The target is a cupin type-2 domain-containing protein from a bacterium, and the binder is a nanobody; residues are numbered straight along each chain.

Target sequence: MKEAKVSRKVFCTQLKGSQRFLRLLGDSNKVKGLKAGLVTLKPKESMGEHKTENKEEALIILKGSAMAYFGKNHKLKIPENSFVFIPPETLHNIKNCGSKILQYVYVTAQVVFSKSR

Starting binder sequence: QVQLVESGGGLVQAGGSLRLSCAASGFTISSVNSHWYRQAPGKEREWVAAIYRYDGSTHYADSVKGRFTISRDNAKNTVYLQMNSLKPEDTAVYYCNVNRLDGDYDFEEYWGQGTQVTVSS

Folding the sequences together gives this model.
Amino acid sequence: MKEAKVSRKVFCTQLKGSQRFLRLLGDSNKVKGLKAGLVTLKPKESMGEHKTENKEEALIILKGSAMAYFGKNHKLKIPENSFVFIPPETLHNIKNCGSKILQYVYVTAQVVFSKSR
Amino acid sequence: QVQLVESGGGLVQAGGSLRLSCAASGFTISSVNSHWYRQAPGKEREWVAAIYRYDGSTHYADSVKGRFTISRDNAKNTVYLQMNSLKPEDTAVYYCNVNRLDGDYDFEEYWGQGTQVTVSS
């Protein structure tokens, strides 16, 4: 918002392919605030445990369904065509517990440094 | 310079045990999620077990629960798979896999070359 260094070009990319991980939006696109990618998981696969750190994360489930684990004691089944918000500093793991491929888009945005804990 | 070297595979009779090792170099094993996968002849590679970076929690495929144990020795920079009560259907090439994913979705993944496990009836 304060800076003028953002991309001024609109672009469109079809979400195709079977790569486990495809970055769609990041530093190479001169995009300041967002990162995004496409994740494709075979049955029983997961991205592995990780944290949002200083980011907010949104997921959009395009195909299949996900099981999201938030630490050892919490899980959430997320059907196709769902939107998910994951706050900063959230340990999570997205797993395909179904029988068909799981495909989702992630979008992350950094929370500003002035946030104190 | 990252390497994963599996060892400990071999031929064993049904009901027997083997211990697989995955020695890591070029990074610290406690900084990654570690997995074992296997691939039987004519089948796709399948996930077997995991030990996670942040909480050290262990997870297993249903087909191996109660028989296999994944563990990590940070001093030796090594992940292990203890395989007990082996069955002919456990015959496969076993692969060590590690990954790290951060909040930017910067994803790093490495695979070992595999070690053969053959279980005779």

Nobody has measured binding here: the structures, contacts and outcomes described below are all computed by a structure prediction model.

Q: The starting design is the first best design so far. In its CDR2, is the Y52N variant worth pursuing for binding?

A: No, it is predicted to bind worse, so the starting design stays. Y52 lies against the target's E49 and hydrogen-bonds to the target's N93. With N52 the model settles on no reliable placement, so there are no new contacts to read. A likely reason is that asparagine is smaller and has no aromatic ring to cover E49.

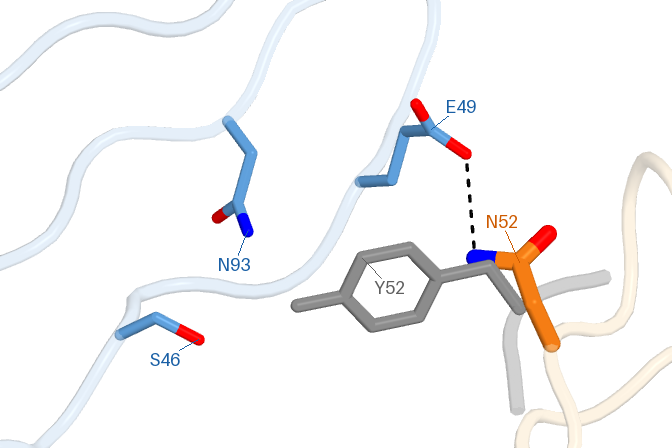
Close-up of Y52N, with the old side chain in gray, the new one in orange and the target's S46, E49 and N93 in blue. Dashes in these pictures mark polar contacts in a single prediction; the text follows the consensus of the predictions, so the two can differ.

Q: The next step stays in CDR2. Assess whether Y54R damages binding to the target.

A: It does; predicted binding suffers, and the mutation is dropped. Y54 sits among the target's E49, H50, K51 and L91, and its backbone also hydrogen-bonds to E49. The model gives R54 no dependable position. Arginine could in principle attract E49, but it gives up the aromatic ring and brings a positive charge near K51, which probably counts against it.

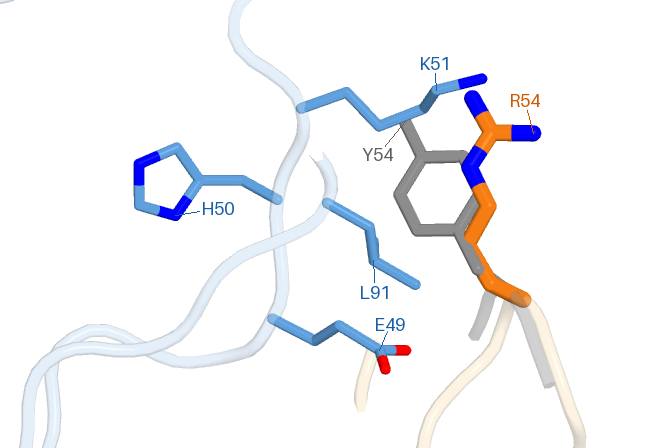
Close-up of Y54R, the variant laid onto the earlier design's pose, with the target's E49, H50, K51 and L91.

Q: Two CDR3 acids change together in this step. Is D106N plus E109R an upgrade over the best design so far for binding?

A: No, it's a predicted downgrade, and neither mutation is kept. D106 forms a salt bridge with the target's R23, and E109 forms one with the target's R20. Asparagine has no charge and arginine has the wrong one, so the loss of attraction to two basic target residues is a plausible cause. The variant's own pose is uncertain, and the pair cannot be split into separate effects.

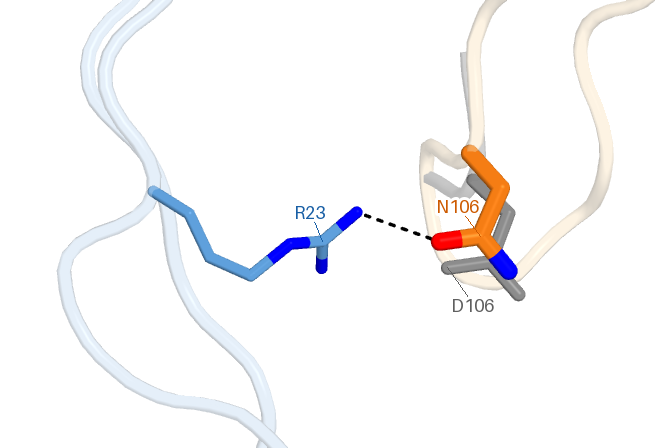
Close-up of D106N, with the target's R23.

Q: Is the N33S, L101G variant, which alters CDR1 and CDR3 at once, worth pursuing for binding?

A: No, the model expects it to bind worse, and the starting design remains the best so far. The N33 side chain hydrogen-bonds to the backbone of the target's E49, while L101 rests on the target's M47 and H50. Neither replacement is placed with confidence. Glycine has no side chain to cover M47 and H50, which may contribute, but the step doesn't show which mutation matters more.

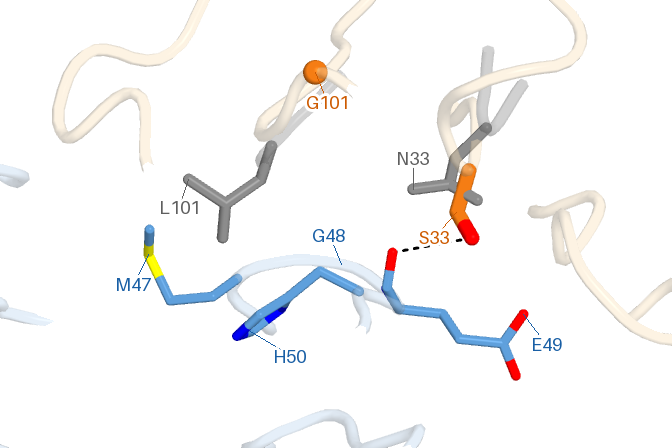
Close-up of N33S and L101G, with the target's M47, G48, E49 and H50.

Q: Position 52 is tried again, now with a change at 106. Assess whether Y52R plus D106N damages binding to the target.

A: It doesn't; predicted binding is stable. With no gain to carry forward, the starting design is kept. R52 replaces tyrosine's contacts with a salt bridge to the target's E49, and N106 still reaches the target's R23 through a hydrogen bond. Elsewhere, N33 and the backbone of Y54 lose their hydrogen bonds to E49, while L101, D104 and Y105 gain contacts. The new attraction to E49 perhaps offsets some of the losses.

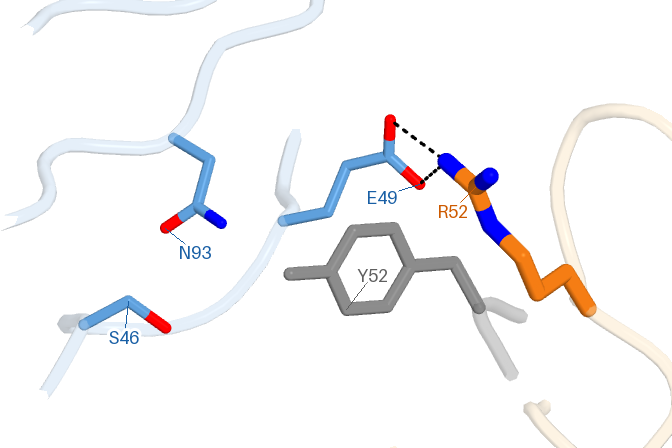
Close-up of Y52R, with the target's S46, E49 and N93.

Q: In CDR3, is L101I an upgrade over the best design so far for binding?

A: Yes, it's a predicted upgrade, and I101 is carried forward. L101 touches the target's M47 and H50; I101 keeps only H50. Meanwhile Y105 picks up M47, D104 lies against K55, and the binder's H59 now meets the target's Y69. Isoleucine is as hydrophobic as leucine, so the character of the spot is preserved, but the contacts don't clearly explain why it should do better.

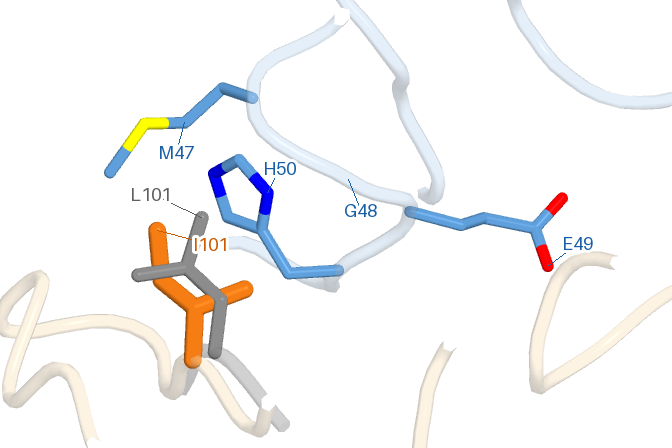
Close-up of L101I, with the target's M47, G48, E49 and H50.

Q: With I101 in place, is the Y54K variant worth pursuing for binding?

A: No, it is predicted to bind much worse, and Y54 stays. The tyrosine still covers the target's E49, H50, K51 and L91, with its backbone bonded to E49. K54 finds no trustworthy placement. As with arginine here, a likely problem is losing the ring while adding positive charge beside K51.

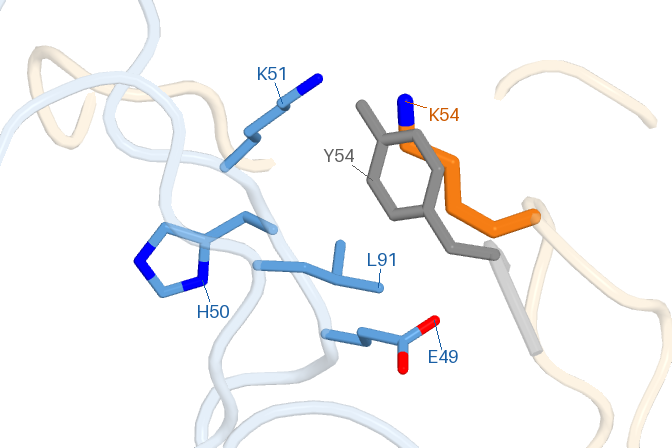
Close-up of Y54K, with the target's E49, H50, K51 and L91.

Q: Assess whether D104G, in the middle of CDR3, damages binding to the target.

A: It does; predicted binding suffers, and D104 is kept. The aspartate makes salt bridges with two target lysines, K35 and K55, and its backbone hydrogen-bonds to the target's R23. G104 makes only a faint contact with T108. The binder's D106 takes up a salt bridge with K35, yet this seems not to make up for the missing negative charge at 104.

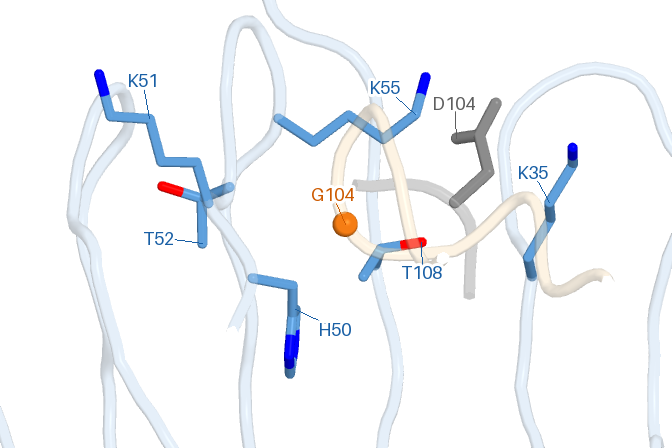
Close-up of D104G, with the target's K35, H50, K51, T52, K55 and T108.

Q: CDR2 also holds R53. Is R53F an upgrade over the best design so far for binding?

A: No, it's a predicted downgrade, and the mutation is not kept. R53 has only a marginal contact with the target's E49, and F53 has no lasting contact at all. The neighbors shift too: N33 no longer rests on E49, and Y54 loses its backbone hydrogen bond there. Swapping a basic residue for a hydrophobic one near an acid may be unhelpful, though so slight a direct contact explains little of the result.

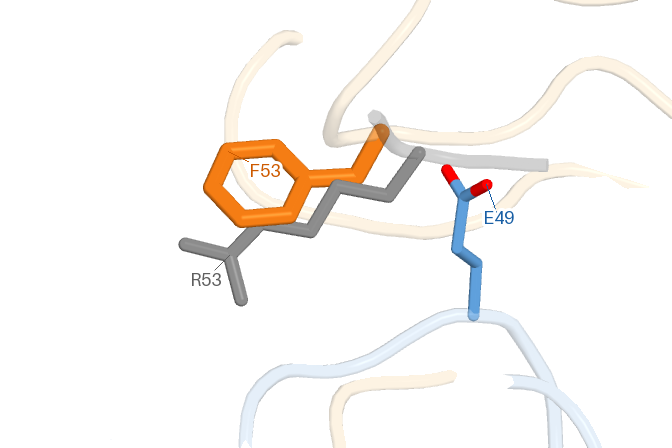
Close-up of R53F, with the target's E49.

Q: Late in CDR3, is the F107K variant worth pursuing for binding?

A: No, the prediction is that it binds worse, and F107 remains. The phenylalanine lies on the target's F21 and M47, a hydrophobic pairing. K107 forms no stable contact, and D104 loses its backbone hydrogen bond to R23. A charged lysine is probably a poor match for the hydrophobic surface that phenylalanine covers.

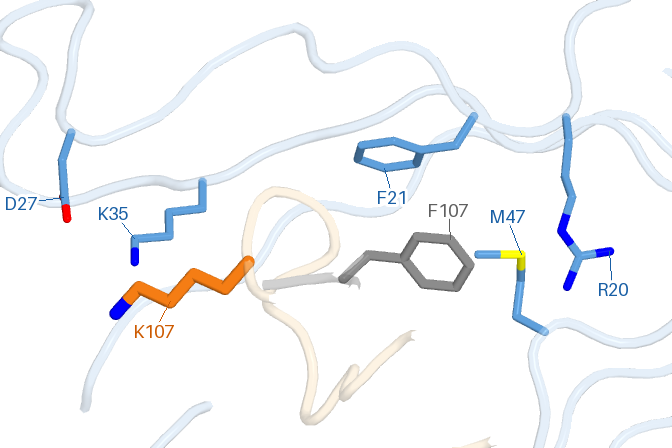
Close-up of F107K, with the target's R20, F21, D27, K35 and M47.

Q: Lysine is now tried at position 52. Assess whether Y52K damages binding to the target.

A: It does; predicted binding suffers badly, and Y52 is retained. In the best design so far, Y52 hydrogen-bonds to the target's S46 and lies over G48 and E49. K52 has no reliable pose. Lysine carries the same charge as the arginine tried here earlier, so a positive charge near E49 is evidently not enough by itself; losing the aromatic surface is the likelier cost.

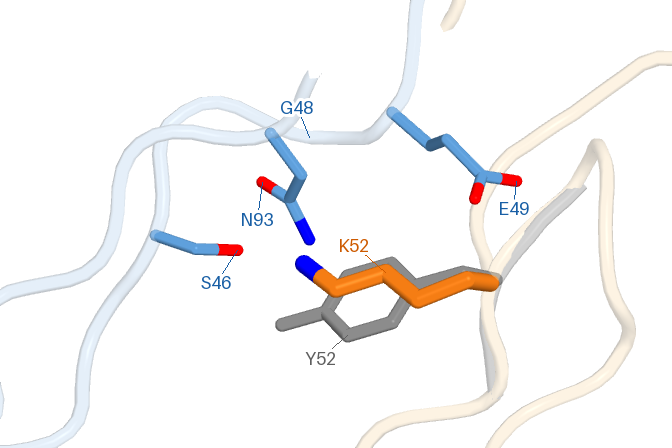
Close-up of Y52K, the variant laid onto the earlier design's pose, with the target's S46, G48, E49 and N93.

Q: Y54R returns, this time beside I101. Is it an upgrade over the best design so far for binding?

A: No, it's a downgrade, and a large one by prediction, so Y54 stays again. Its contacts are the familiar ones: E49, H50, K51 and L91 on the target, plus the backbone hydrogen bond to E49. R54 again has no confident placement. The inference from before still holds: arginine lacks the ring and sets its charge near K51.

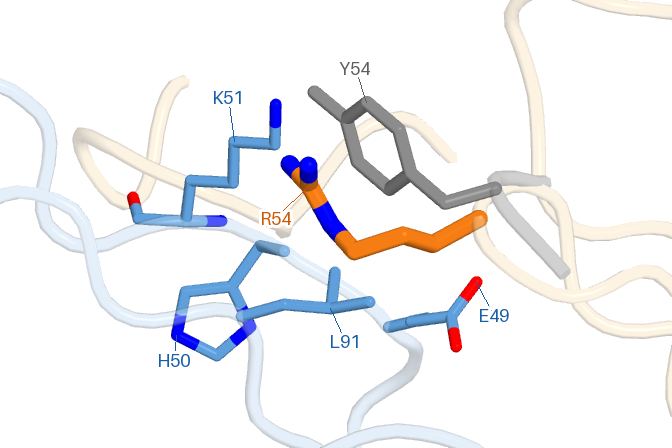
Close-up of Y54R, the variant laid onto the earlier design's pose, with the target's E49, H50, K51 and L91.

Q: Next to it in CDR2, is the D55Y variant worth pursuing for binding?

A: Not for binding; it's predicted to be unchanged, and D55 is kept. D55 lies against the target's K72 and its backbone hydrogen-bonds to E49 and K72, but its negative charge sits close to that of E49. Y55 removes the clash of charges and spreads over G71, K72 and L91, while the backbone hydrogen bonds disappear. Gains and losses plausibly cancel.

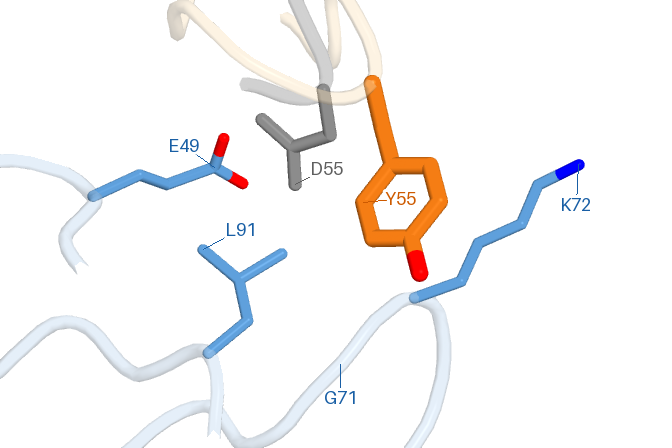
Close-up of D55Y, with the target's E49, G71, K72 and L91.

Q: This step pairs a CDR2 change with a CDR3 one. Assess whether H59S plus F107V damages binding to the target.

A: It doesn't; predicted binding improves, and both mutations are carried forward. H59 had rested on the target's Y69, while S59 only grazes K95. V107 keeps hold of F21 but gives up M47. Elsewhere, the binder's Y37 gains a hydrogen bond to E45, and the backbone of G103 gains one to E53. Valine is smaller than phenylalanine but still hydrophobic, which may be why F21 remains covered. The credit can't be divided between the two.

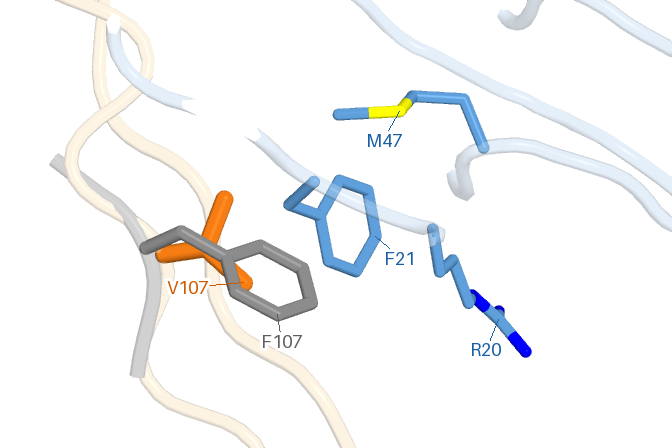
Close-up of F107V, with the target's R20, F21 and M47.

Q: In CDR1, is H35W an upgrade over the best design so far for binding?

A: Yes, it's a predicted upgrade, and W35 joins the design. H35 has only a weak contact with the target's S46. W35 hydrogen-bonds to S46 and covers M47 and G48, at the price of Y54's contact with H50. The larger, more hydrophobic aromatic side chain probably makes better use of this loop.

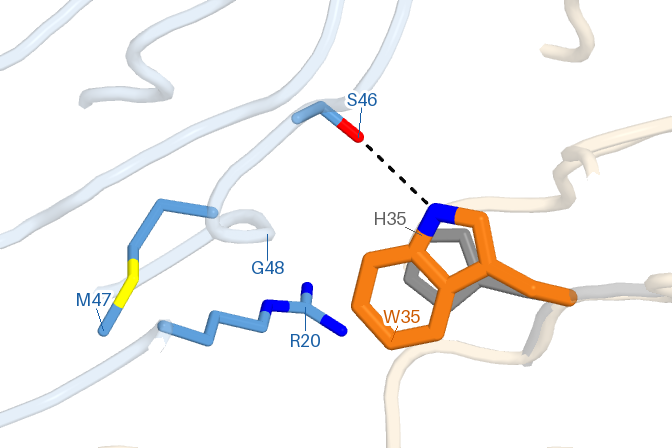
Close-up of H35W, with the target's R20, S46, M47 and G48.

Q: Two CDR3 positions change here. Is the G103D, Y105R variant worth pursuing for binding?

A: No, it is predicted to bind worse, and neither mutation is kept. Y105 is surrounded by the target's F21, M47, H50, E57, Y106 and T108, with hydrogen bonds to E57 and, from its backbone, to R23. R105 is left with a slight contact to K35. D103 loses the backbone hydrogen bond to E53 and just grazes K55. Arginine is a doubtful substitute for an aromatic ring among such neighbors, but the two changes aren't separated.

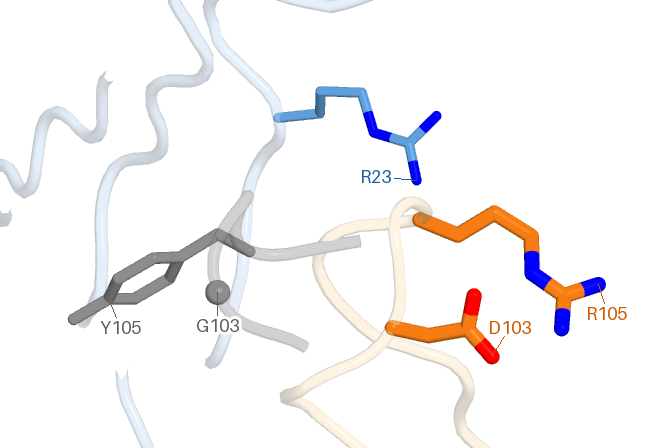
Close-up of Y105R and G103D, the old binder laid onto the new pose, with the target's R23.

Q: Position 55 comes up again. Assess whether D55T damages binding to the target.

A: It doesn't; predicted binding improves, and T55 is carried forward. D55 has a backbone hydrogen bond to the target's E49, but also a like charge facing it. T55 keeps that backbone bond, adds a side-chain hydrogen bond to E49, and touches E49, G71 and K72. Removing the repulsion while staying small and polar is a reasonable explanation; tyrosine also removed the charge, but lost the hydrogen bonding.

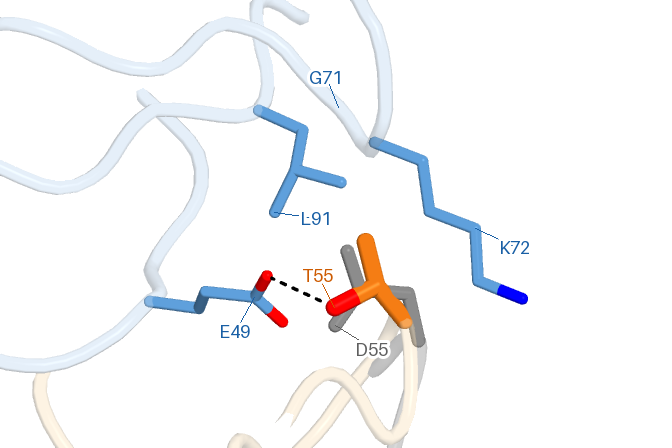
Close-up of D55T, with the target's E49, G71, K72 and L91.

Q: Is Y52H, in CDR2, an upgrade over the best design so far for binding?

A: No, it's a predicted downgrade, and Y52 stays. The tyrosine hydrogen-bonds to the target's S46 and covers S46, G48 and E49. H52 hydrogen-bonds to S46 and N93 but covers only E49, and W35 loses its hydrogen bond to S46. Histidine is aromatic but smaller, so reduced coverage may outweigh the extra hydrogen bond.

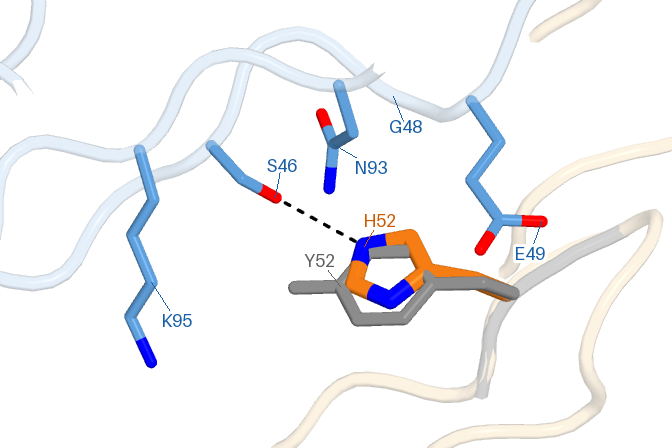
Close-up of Y52H, with the target's S46, G48, E49, N93 and K95.

Q: Which design comes out best overall?

A: The one carrying H35W, D55T, H59S, L101I and F107V, which is predicted to bind much better than the starting design.

Final binder sequence: QVQLVESGGGLVQAGGSLRLSCAASGFTISSVNSWWYRQAPGKEREWVAAIYRYTGSTSYADSVKGRFTISRDNAKNTVYLQMNSLKPEDTAVYYCNVNRIDGDYDVEEYWGQGTQVTVSS

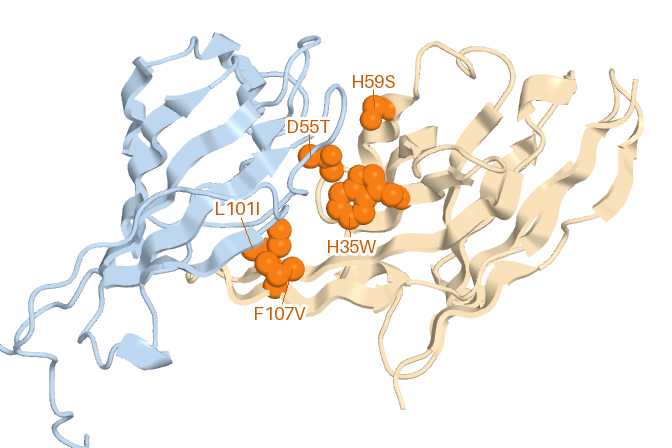
The whole final complex, with the target in pale blue, the binder in pale orange and the side chains that differ from the start as orange spheres.

Q: So what does this target want from a binder?

A: The predictions favor aromatic side chains against the loop from S46 to K51. Y54 is the firmest case, since arginine and lysine both fare worse there. Y52 also looks best as tyrosine: asparagine, lysine and histidine all lose ground, and arginine merely holds level alongside D106N. W35 adds useful cover over M47 and G48.

CDR3 needs acids facing the target's basic strands. D104 matters for K35 and K55. D106 and E109 pair with R23 and R20, and changing both is predicted to hurt, although D106N is tolerated beside Y52R. Between these acids, Y105 appears to want its ring, though arginine was tried there only together with G103D.

Positions 101 and 107 suit hydrophobic side chains. Isoleucine is favored at 101, and lysine is disfavored at 107, where valine does well in company with H59S. At 55, a small, polar, uncharged residue such as threonine looks best, close to E49.

What to avoid, then, is positive charge at 54 or 107, an acid at 55 beside E49, the loss of the acid at 104, and a hydrophobic swap at 53, where phenylalanine finds nothing to hold.